Client: The target is RNA pyrophosphohydrolase from Legionella pneumophila.

Target sequence: MVIDRAGYRLNVGIILVNDSDRVFWGRRSGHDAWQFPQGGLAPGETAMQAMYRELHEEVGLDKGDVEILGSTRRWLKYRLPKQYLRHGSEPLVIGQKQKWYLLKLVTSEQKVRLDLSDSPEFDSWRWVDFHEPEQQVIFFKRQVYIQALKELEPLLKKERRTPYGLKRKRGNQRA

Starting nanobody: DVQLVESGGGLVQPGGSLRLSCAASESIVSNYAMAWYRQGPGEQRELVAVIFLGGKTRYADSVKGRFTISRDNAKNMVYLLMSNLRPEDTAVYYCNRYRMGPWGQGTQVTVSS

A model of the two together, with the target as the first chain:
């Protein structure tokens, strides 16, 4: 577990989309609570290494199953409310800072496996609309989800514009 | 703000080679899948090659085995090495984040005797 000087645990998140740009949405094992795949960095691990490890452990997918479209350019932070703090831990973790990866599934969704870990994170999953998680995730993660989804959503659009920088919006056109 | 500048185009004989370069704003190449596109005379812009985060690549069928996309994250550069060039490869070549605009000026490649 890697924790910065301010008490934030370094973490990665996964936004996995299918061909319809819907996102993987997982139900936490034993809880009626849903989230994206996520997990902390191990010492010496890069964010991308952690992302691939979490993808395998939580979703059962590997490098060949996905294309990485992009990642958030900065760490996105949230604080844990007091009732979620674990005061016996050293150092005390007060929140998480997360780097988010947008992945496109390029193989069959039948390859998803939730049971490859000895301690599965999820017991169920479904595809949901790209922004639906913002309304469903636990309240203290909501702003991070909004920011990550907003930053990464443009990577889903196909570009078929003219080569001379024609803007997506029509507005005034200058040659 | 995203800035992308293509260079390395020129006139080359059939069978020749050319290396295109794309200089990008800091942190663009390290955070995005990057791609080369081209647009020939009277044609629609087409994807030529893409390199994803993690190193996977994909190529248009027309260029497989002849073109190689690569990236240098430390220098914020993307490259397209073009070998065994054909007249049909004549086009303006554009670099961008995969699936995104806006587009720059591009760099002209002309394959002619």
């Amino acid at each position: 577990m890697v924790i910065d000087r301010a008490g934030y645990r370094l973490n990665v998140g996964i936004i996995l989309v299918n061909d319809s740009d819907r996102v993987f949405w997982g139900r936490r094992s034993g809880h009626d609570a849903w989230q994206f795949p996520q997990g902390g960095l191990a010492p010496g691990e890069t964010a991308m290494q952690a992302m691939y490890r979490e993808l395998h452990e939580e979703v059962g997918l590997d490098k060949g199953d996905v294309e990485i479209l992009g990642s958030t350019r900065r760490w996105l932070k949230y604080r844990l409310p007091k009732q979620y703090l674990r005061h016996g831990s050293e150092p005390l973790v007060i929140g998480q800072k997360q780097k988010w990866y947008l992945l496109k599934l390029v193989t069959s969704e039948q390859k998803v496996r939730l049971d490859l870990s000895d301690s599965p994170e999820f017991d169920s999953w479904r595809w949901v609309d790209f922004h639906e998680p913002e309304q469903q995730v636990i309240f203290f993660k909501r702003q991070v989800y909004i920011q990550a989804l907003k930053e990464l959503e443009p990577l889903l659009k196909k570009e078929r514009r003219t080569p001379y920088g024609l803007k997506r919006k029509r507005g005034n056109q200058r040659a | 703000d995203v800035q992308l500048v293509e260079s390395g185009g020129g006139l080359v004989q059939p069978g020749g080679s050319l290396r295109l370069s794309c200089a990008a704003s800091e942190s663009i190449v390290s955070n995005y899948a990057m791609a080369w596109y081209r647009q020939g005379p009277g044609e629609q812009r087409e994807l030529v090659a893409v390199i994803f985060l993690g190193g996977k690549t994909r190529y248009a069928d027309s260029v497989k085995g002849r073109f190689t996309i690569s990236r240098d994250n430390a220098k914020n550069m993307v490259y397209l090495l073009m070998s065994n060039l054909r007249p049909e490869d004549t086009a303006v070549y554009y670099c961008n984040r995969y699936r995104m605009g806006p587009w720059g000026q591009g760099t002209q490649v002309t394959v002619s005797s």

Consultant: All structures and changes in binding here come from computation, not measurement.

Client: With each chain numbered sequentially, what does R58->P do in the nanobody's CDR2?

Consultant: It scores far below the starting design. R58 forms a salt bridge with target E67, whereas the mutant has no reliable binding pose. Proline removes the charge and constrains the backbone, and either could matter.

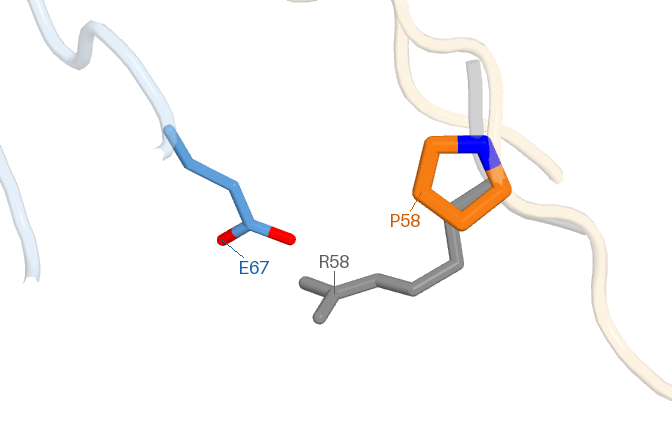
R58->P overlaid on the earlier pose beside target E67, with the old side chain gray, the new one orange and target residues blue. The close-ups each come from a single predicted structure, whose polar contacts are dashed; the text goes by what most predictions agree on, which may be fewer bonds.

Client: And L53->Y, also in CDR2?

Consultant: This is predicted to be very damaging. L53 rests against target I68 and G70, and with tyrosine the nanobody cannot be placed confidently. The ring may be too bulky for a spot so close to the target's strand.

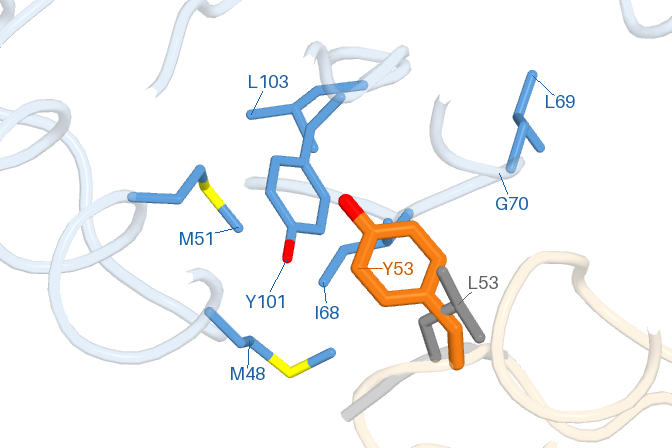
L53->Y overlaid on the earlier pose, near target M48, I68, G70 and Y101.

Client: How about R58->K/R99->N/M100->L?

Consultant: That mutant is superior by the score and becomes the current lead. K58 keeps the salt bridge to target E67. In CDR3, R99 sits near the similarly charged target K104, while N99 hydrogen-bonds to the backbone of target L155 and lies against K157 and K158. L100, like methionine, contacts target P154 and L155, and nanobody Y32 gains contact with target R73. Trading repulsion for a hydrogen bond plausibly helps, though no mutation is isolated.

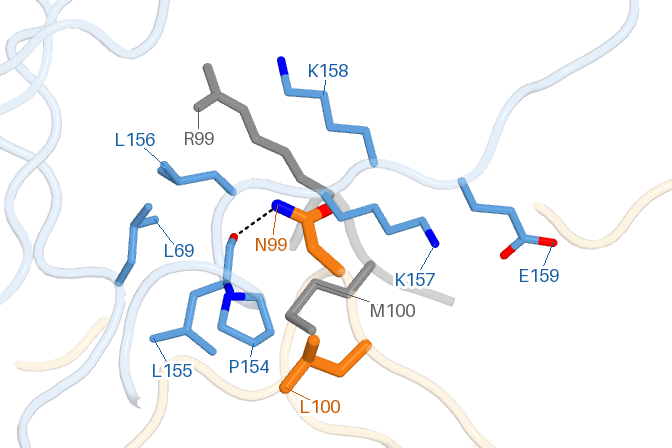
R99->N and M100->L beside target P154, L155, K157 and K158.

Client: What happens with F52->M in CDR2?

Consultant: It scores far below the current lead. F52 lies over target E67 and L69, and the mutant finds no dependable pose. A flexible methionine probably cannot replace the ring's broad, rigid surface.

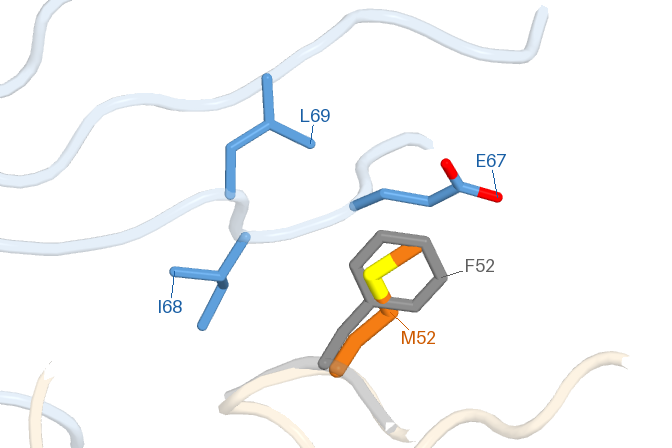
F52->M beside target E67, I68 and L69.

Client: What about I28->M/S30->K/L100->V?

Consultant: These are predicted to be tolerated, scoring about level, so the lead stays. In CDR1, I28 and S30 only graze the target, and their replacements make no lasting contact. V100 keeps target L155 but loses P154. As the pose shifts, nanobody N31 gains a hydrogen bond to the backbone of target T72 and loses one to target K99, while nanobody E26 and S27 lose theirs to target R73. Those lost bonds appear dispensable.

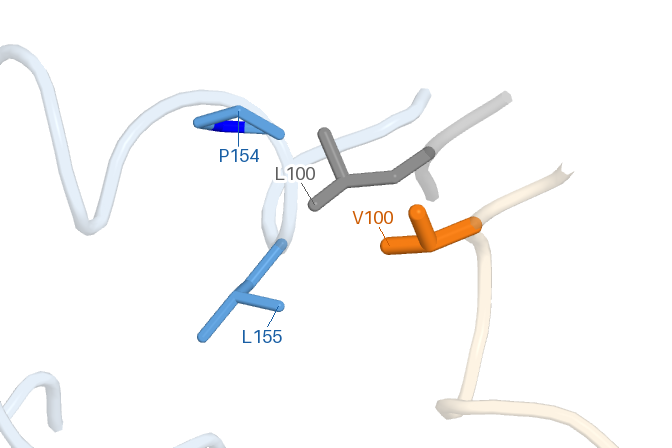
L100->V beside target P154 and L155.

Client: And K58->Y/N99->S?

Consultant: By the score it is greatly inferior to the lead, and its pose is uncertain. Tyrosine cannot form K58's salt bridge with target E67, and serine may be too short for N99's hydrogen bond to target L155. Either loss could be responsible.

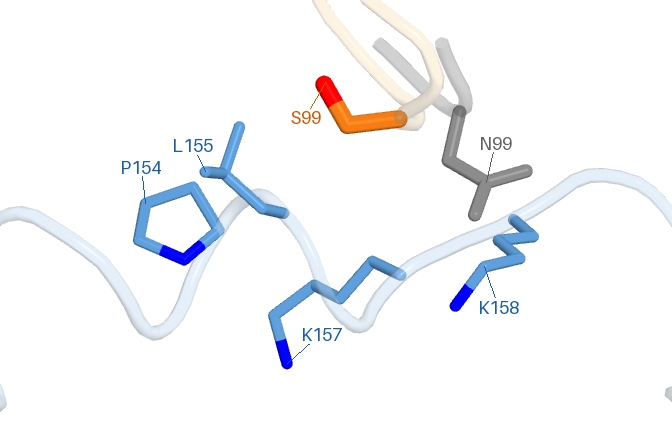
N99->S near target P154, L155, K157 and K158.

Client: How does E26->D/Y32->W/K56->N fare?

Consultant: It scores below the lead. In CDR1, D26 swaps a backbone hydrogen bond with target R73 for a salt bridge, but W32 keeps only target L155, where Y32 also reaches R73. In CDR2, N56 loses K56's hydrogen bond to the backbone of target V66 and just brushes E67. The pose moves, costing contacts from nanobody S27, N31 and L100, and the new salt bridge apparently cannot compensate.

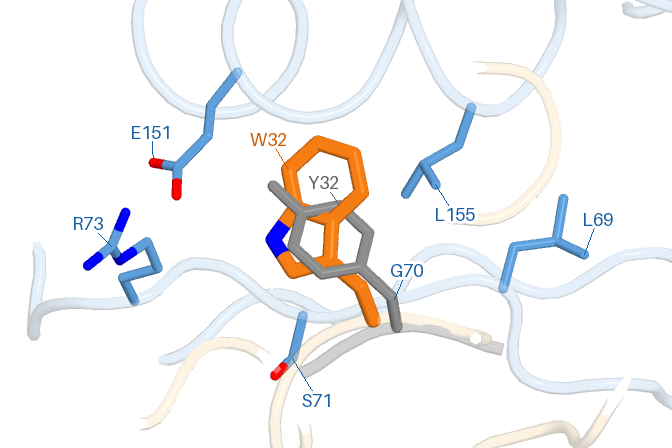
Y32->W near target L69, R73 and L155.

Client: What does L53->Q/Y98->V do?

Consultant: The prediction is severe damage, with no trustworthy pose. In the lead, L53 contacts target I68 and G70 and pairs backbone to backbone with I68, while Y98 in CDR3 covers target L69. A polar glutamine and a small valine probably both weaken the nonpolar packing along this strand.

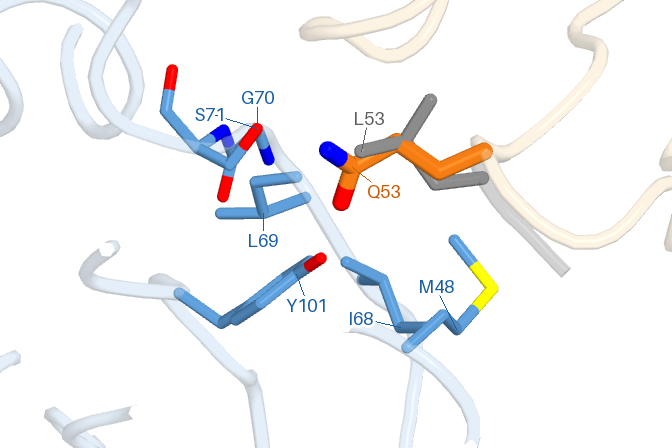
L53->Q overlaid on the earlier pose, near target M48, I68, G70 and Y101.

Client: And N31->S/F52->L/K56->M?

Consultant: This scores far below the lead and has no convincing pose. N31 bonds to target S71 through backbone and side chain, hydrogen-bonds to target K99 and leans on R73. Serine has less reach, leucine lacks F52's ring, and methionine cannot donate K56's hydrogen bond to target V66. The blame cannot be divided among them.

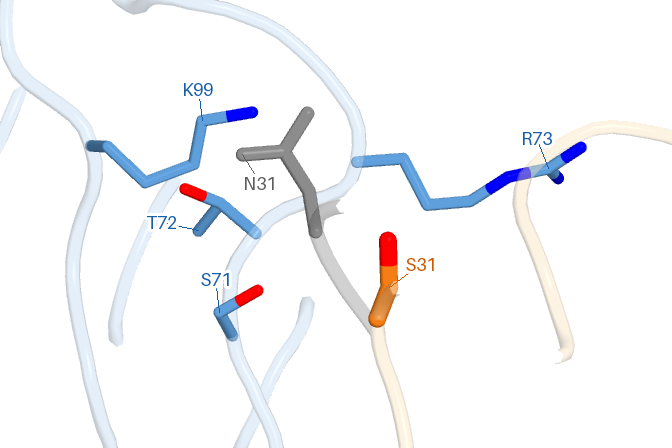
N31->S near target S71, T72, R73 and K99.

Client: What about E26->I/I28->L/Y32->L, all in CDR1?

Consultant: It is inferior to the lead by the score. I26 loses the backbone hydrogen bond to target R73, L28 loses a faint touch with it, and L32 holds target L155 but not R73. The pose shifts, and nanobody S27 and N31 lose hydrogen bonds to target R73 and K99. Since similar hydrogen-bond losses are tolerated in the L100->V combination, losing tyrosine is a reasonable suspect.

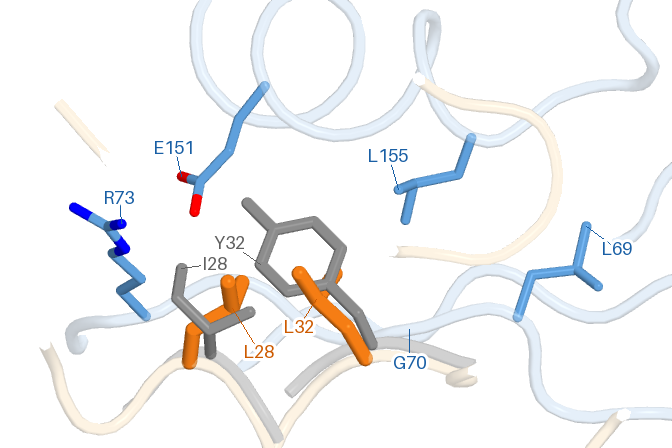
Y32->L and I28->L near target L69, R73 and L155.

Client: How does G55->D in CDR2 come out?

Consultant: It is predicted to be advantageous, and this mutant is now the current lead. Neither glycine nor aspartate makes a stable contact with the target. Elsewhere, nanobody L53 gains packing against target Y101, and nanobody E26 loses its bond to target R73. The contacts do not clearly explain the gain.

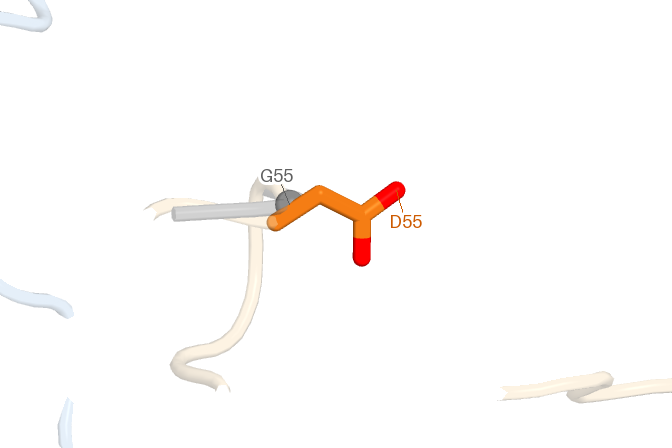
G55->D, with no target residue close enough to be drawn.

Client: And V29->L/F52->M/N99->R?

Consultant: It scores far below the new lead. Position 29 in CDR1 stays off the target. M52 retains only target E67, giving up I68 and L69, and R99 loses the hydrogen bond to target L155 and merely skims its surroundings. Nanobody N31 gains a bond to target T72, but nanobody A33 and L53 lose their backbone pairing with target L69 and I68. F52->M is very damaging alone, so it may account for much of this.

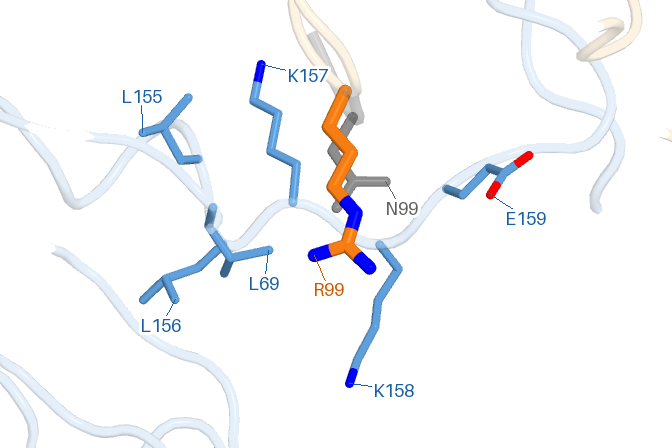
N99->R near target L69, L155, K157 and E159.

Client: What does Y32->H/Y98->F give?

Consultant: The pair is predicted to be damaging. H32 keeps target L155 but loses R73, and F98 hardly reaches target L69, which Y98 covers. Nanobody N99 loses its hydrogen bond to target L155, although nanobody L53 picks up target M48. Both replacements are aromatic, so a ring alone seems insufficient in at least one position.

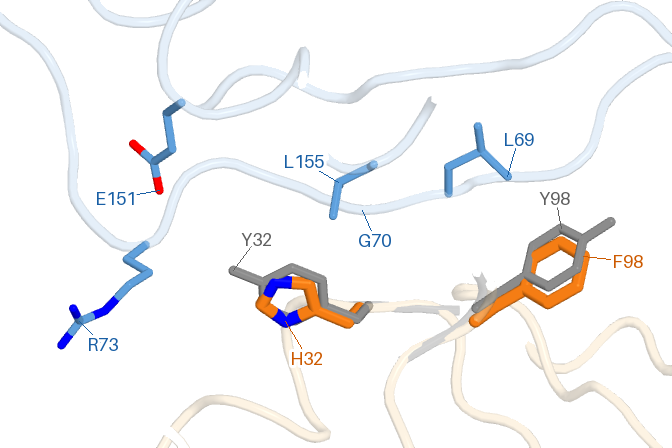
Y32->H and Y98->F near target L69, R73 and L155.

Client: How about F52->Y/L53->T?

Consultant: It is far inferior by the score, and no pose is credible. In the lead, F52 spans target E67 through L69, and L53 contacts target I68, G70 and Y101. An added hydroxyl and a shorter, polar threonine may each suit this close packing poorly.

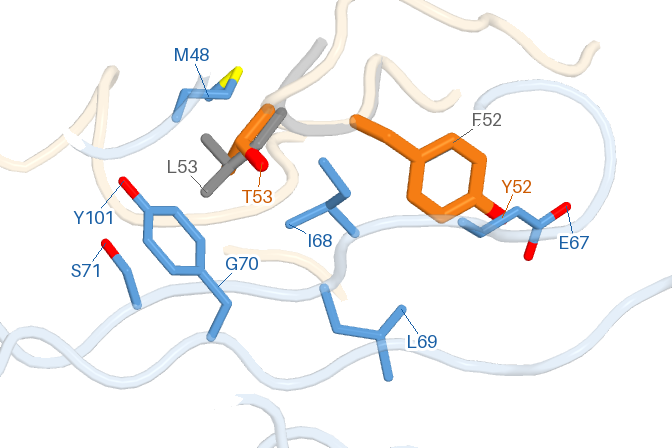
F52->Y and L53->T overlaid on the earlier pose, near target E67, I68, L69, G70 and Y101.

Client: And A33->T in CDR1?

Consultant: That mutation alone scores far below the lead and leaves the pose unresolved. A33 presses against target L69 and shares a backbone hydrogen bond with it. With the chains so close, a branched side chain probably does not fit.

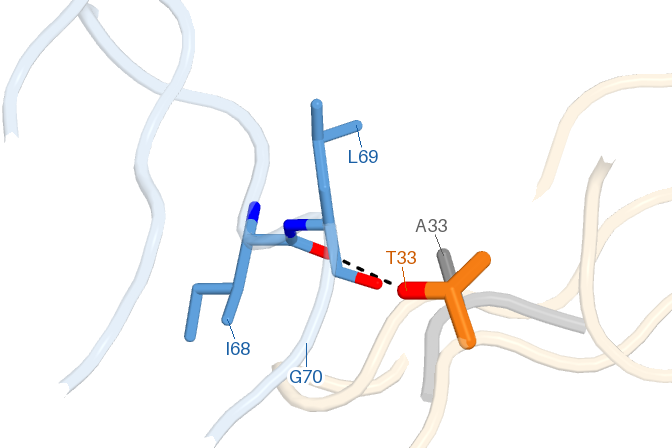
A33->T beside target I68, L69 and G70.

Client: What happens with V29->L/G101->D?

Consultant: It scores above the lead and takes its place. L29, like valine, has no persistent target contact. In CDR3, D101 lightly touches target K158, where glycine makes no steady contact. Nanobody N31 gains a hydrogen bond to the backbone of target T72, while nanobody F52 and L53 lose target I68 and Y101, respectively. A negative charge near the target's lysines may help, but the contact is weak and neither mutation is isolated.

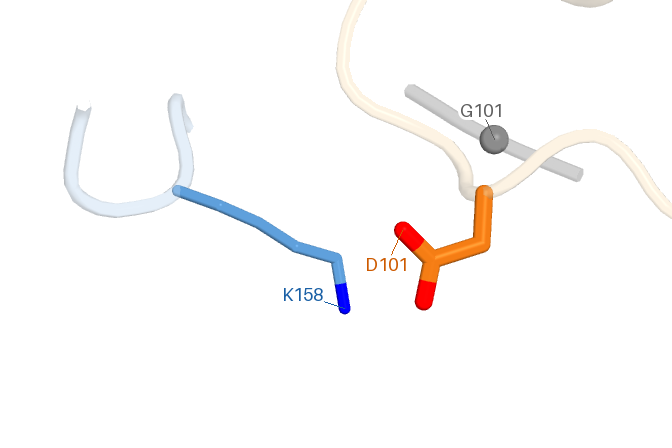
G101->D near target K158.

Client: And F52->M/N99->R/D101->E?

Consultant: The combination is predicted to be highly damaging. M52 loses target L69, and E101 loses the touch with target K158. R99 keeps the hydrogen bond to target L155 and contacts L69, but sits near the positive target K104. In the shifted pose, nanobody Y98 gains a hydrogen bond to target E159, yet nanobody A33 loses its packing on target L69, and nanobody L53 its backbone bond to target I68. A loosened hold on the strand is again a likely cause.

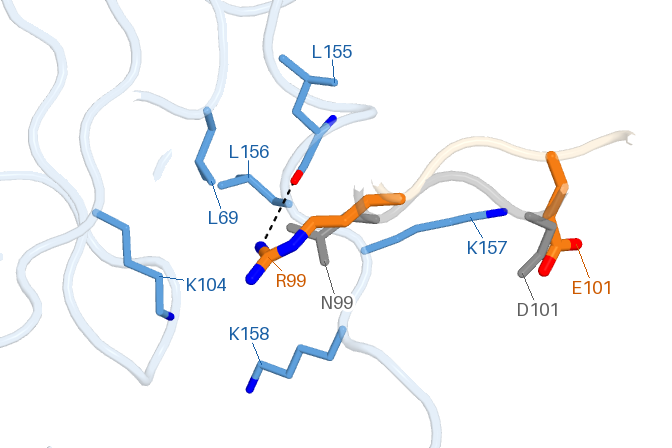
N99->R and D101->E near target L69, K104, L155 and K158.

Client: Which design is best overall?

Consultant: The current lead, carrying V29->L/G55->D/R58->K/R99->N/M100->L/G101->D. It scores far above the starting design, and its interface is predicted with confidence.

Final sequence: DVQLVESGGGLVQPGGSLRLSCAASESILSNYAMAWYRQGPGEQRELVAVIFLGDKTKYADSVKGRFTISRDNAKNMVYLLMSNLRPEDTAVYYCNRYNLDPWGQGTQVTVSS

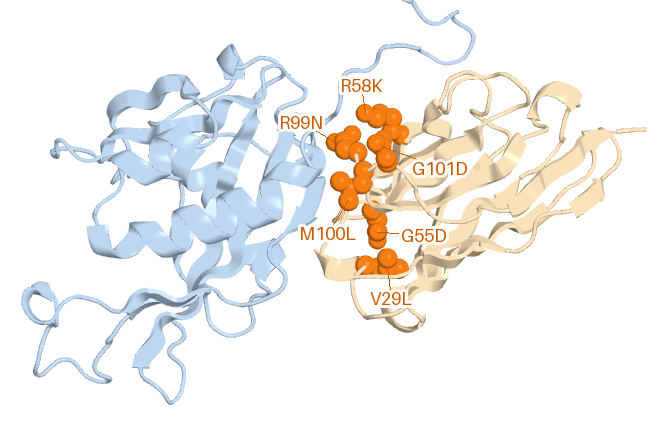
The whole final complex, with the target pale blue, the nanobody pale orange and side chains that differ from the start as orange spheres.

Client: What does this target want from a binder?

Consultant: The predictions favor a close fit along the target strand from V66 to S71. Nanobody N31, A33 and L53 make backbone hydrogen bonds to it, while F52 and Y98 cover target L69. Single mutations support a small alanine at nanobody position 33, phenylalanine at 52 and leucine at 53. Around that core, the favored nanobody has a positive residue at 58 for target E67, lysine at 56 for the backbone of target V66, and asparagine at 31 for target S71 and T72.

On the flanks, the predictions favor nanobody Y32 bridging target R73 and L155, a neutral hydrogen-bonding residue at 99 and a nonpolar one at 100 near target P154. Most of those preferences rest on combined mutations. Aspartates at 55 and 101 accompany predicted gains with little direct contact, and positions 28 and 30 appear permissive. The changes to avoid are added bulk at 33 or 53, loss of the ring at 52, proline at 58 and, probably, arginine at 99 beside target K104.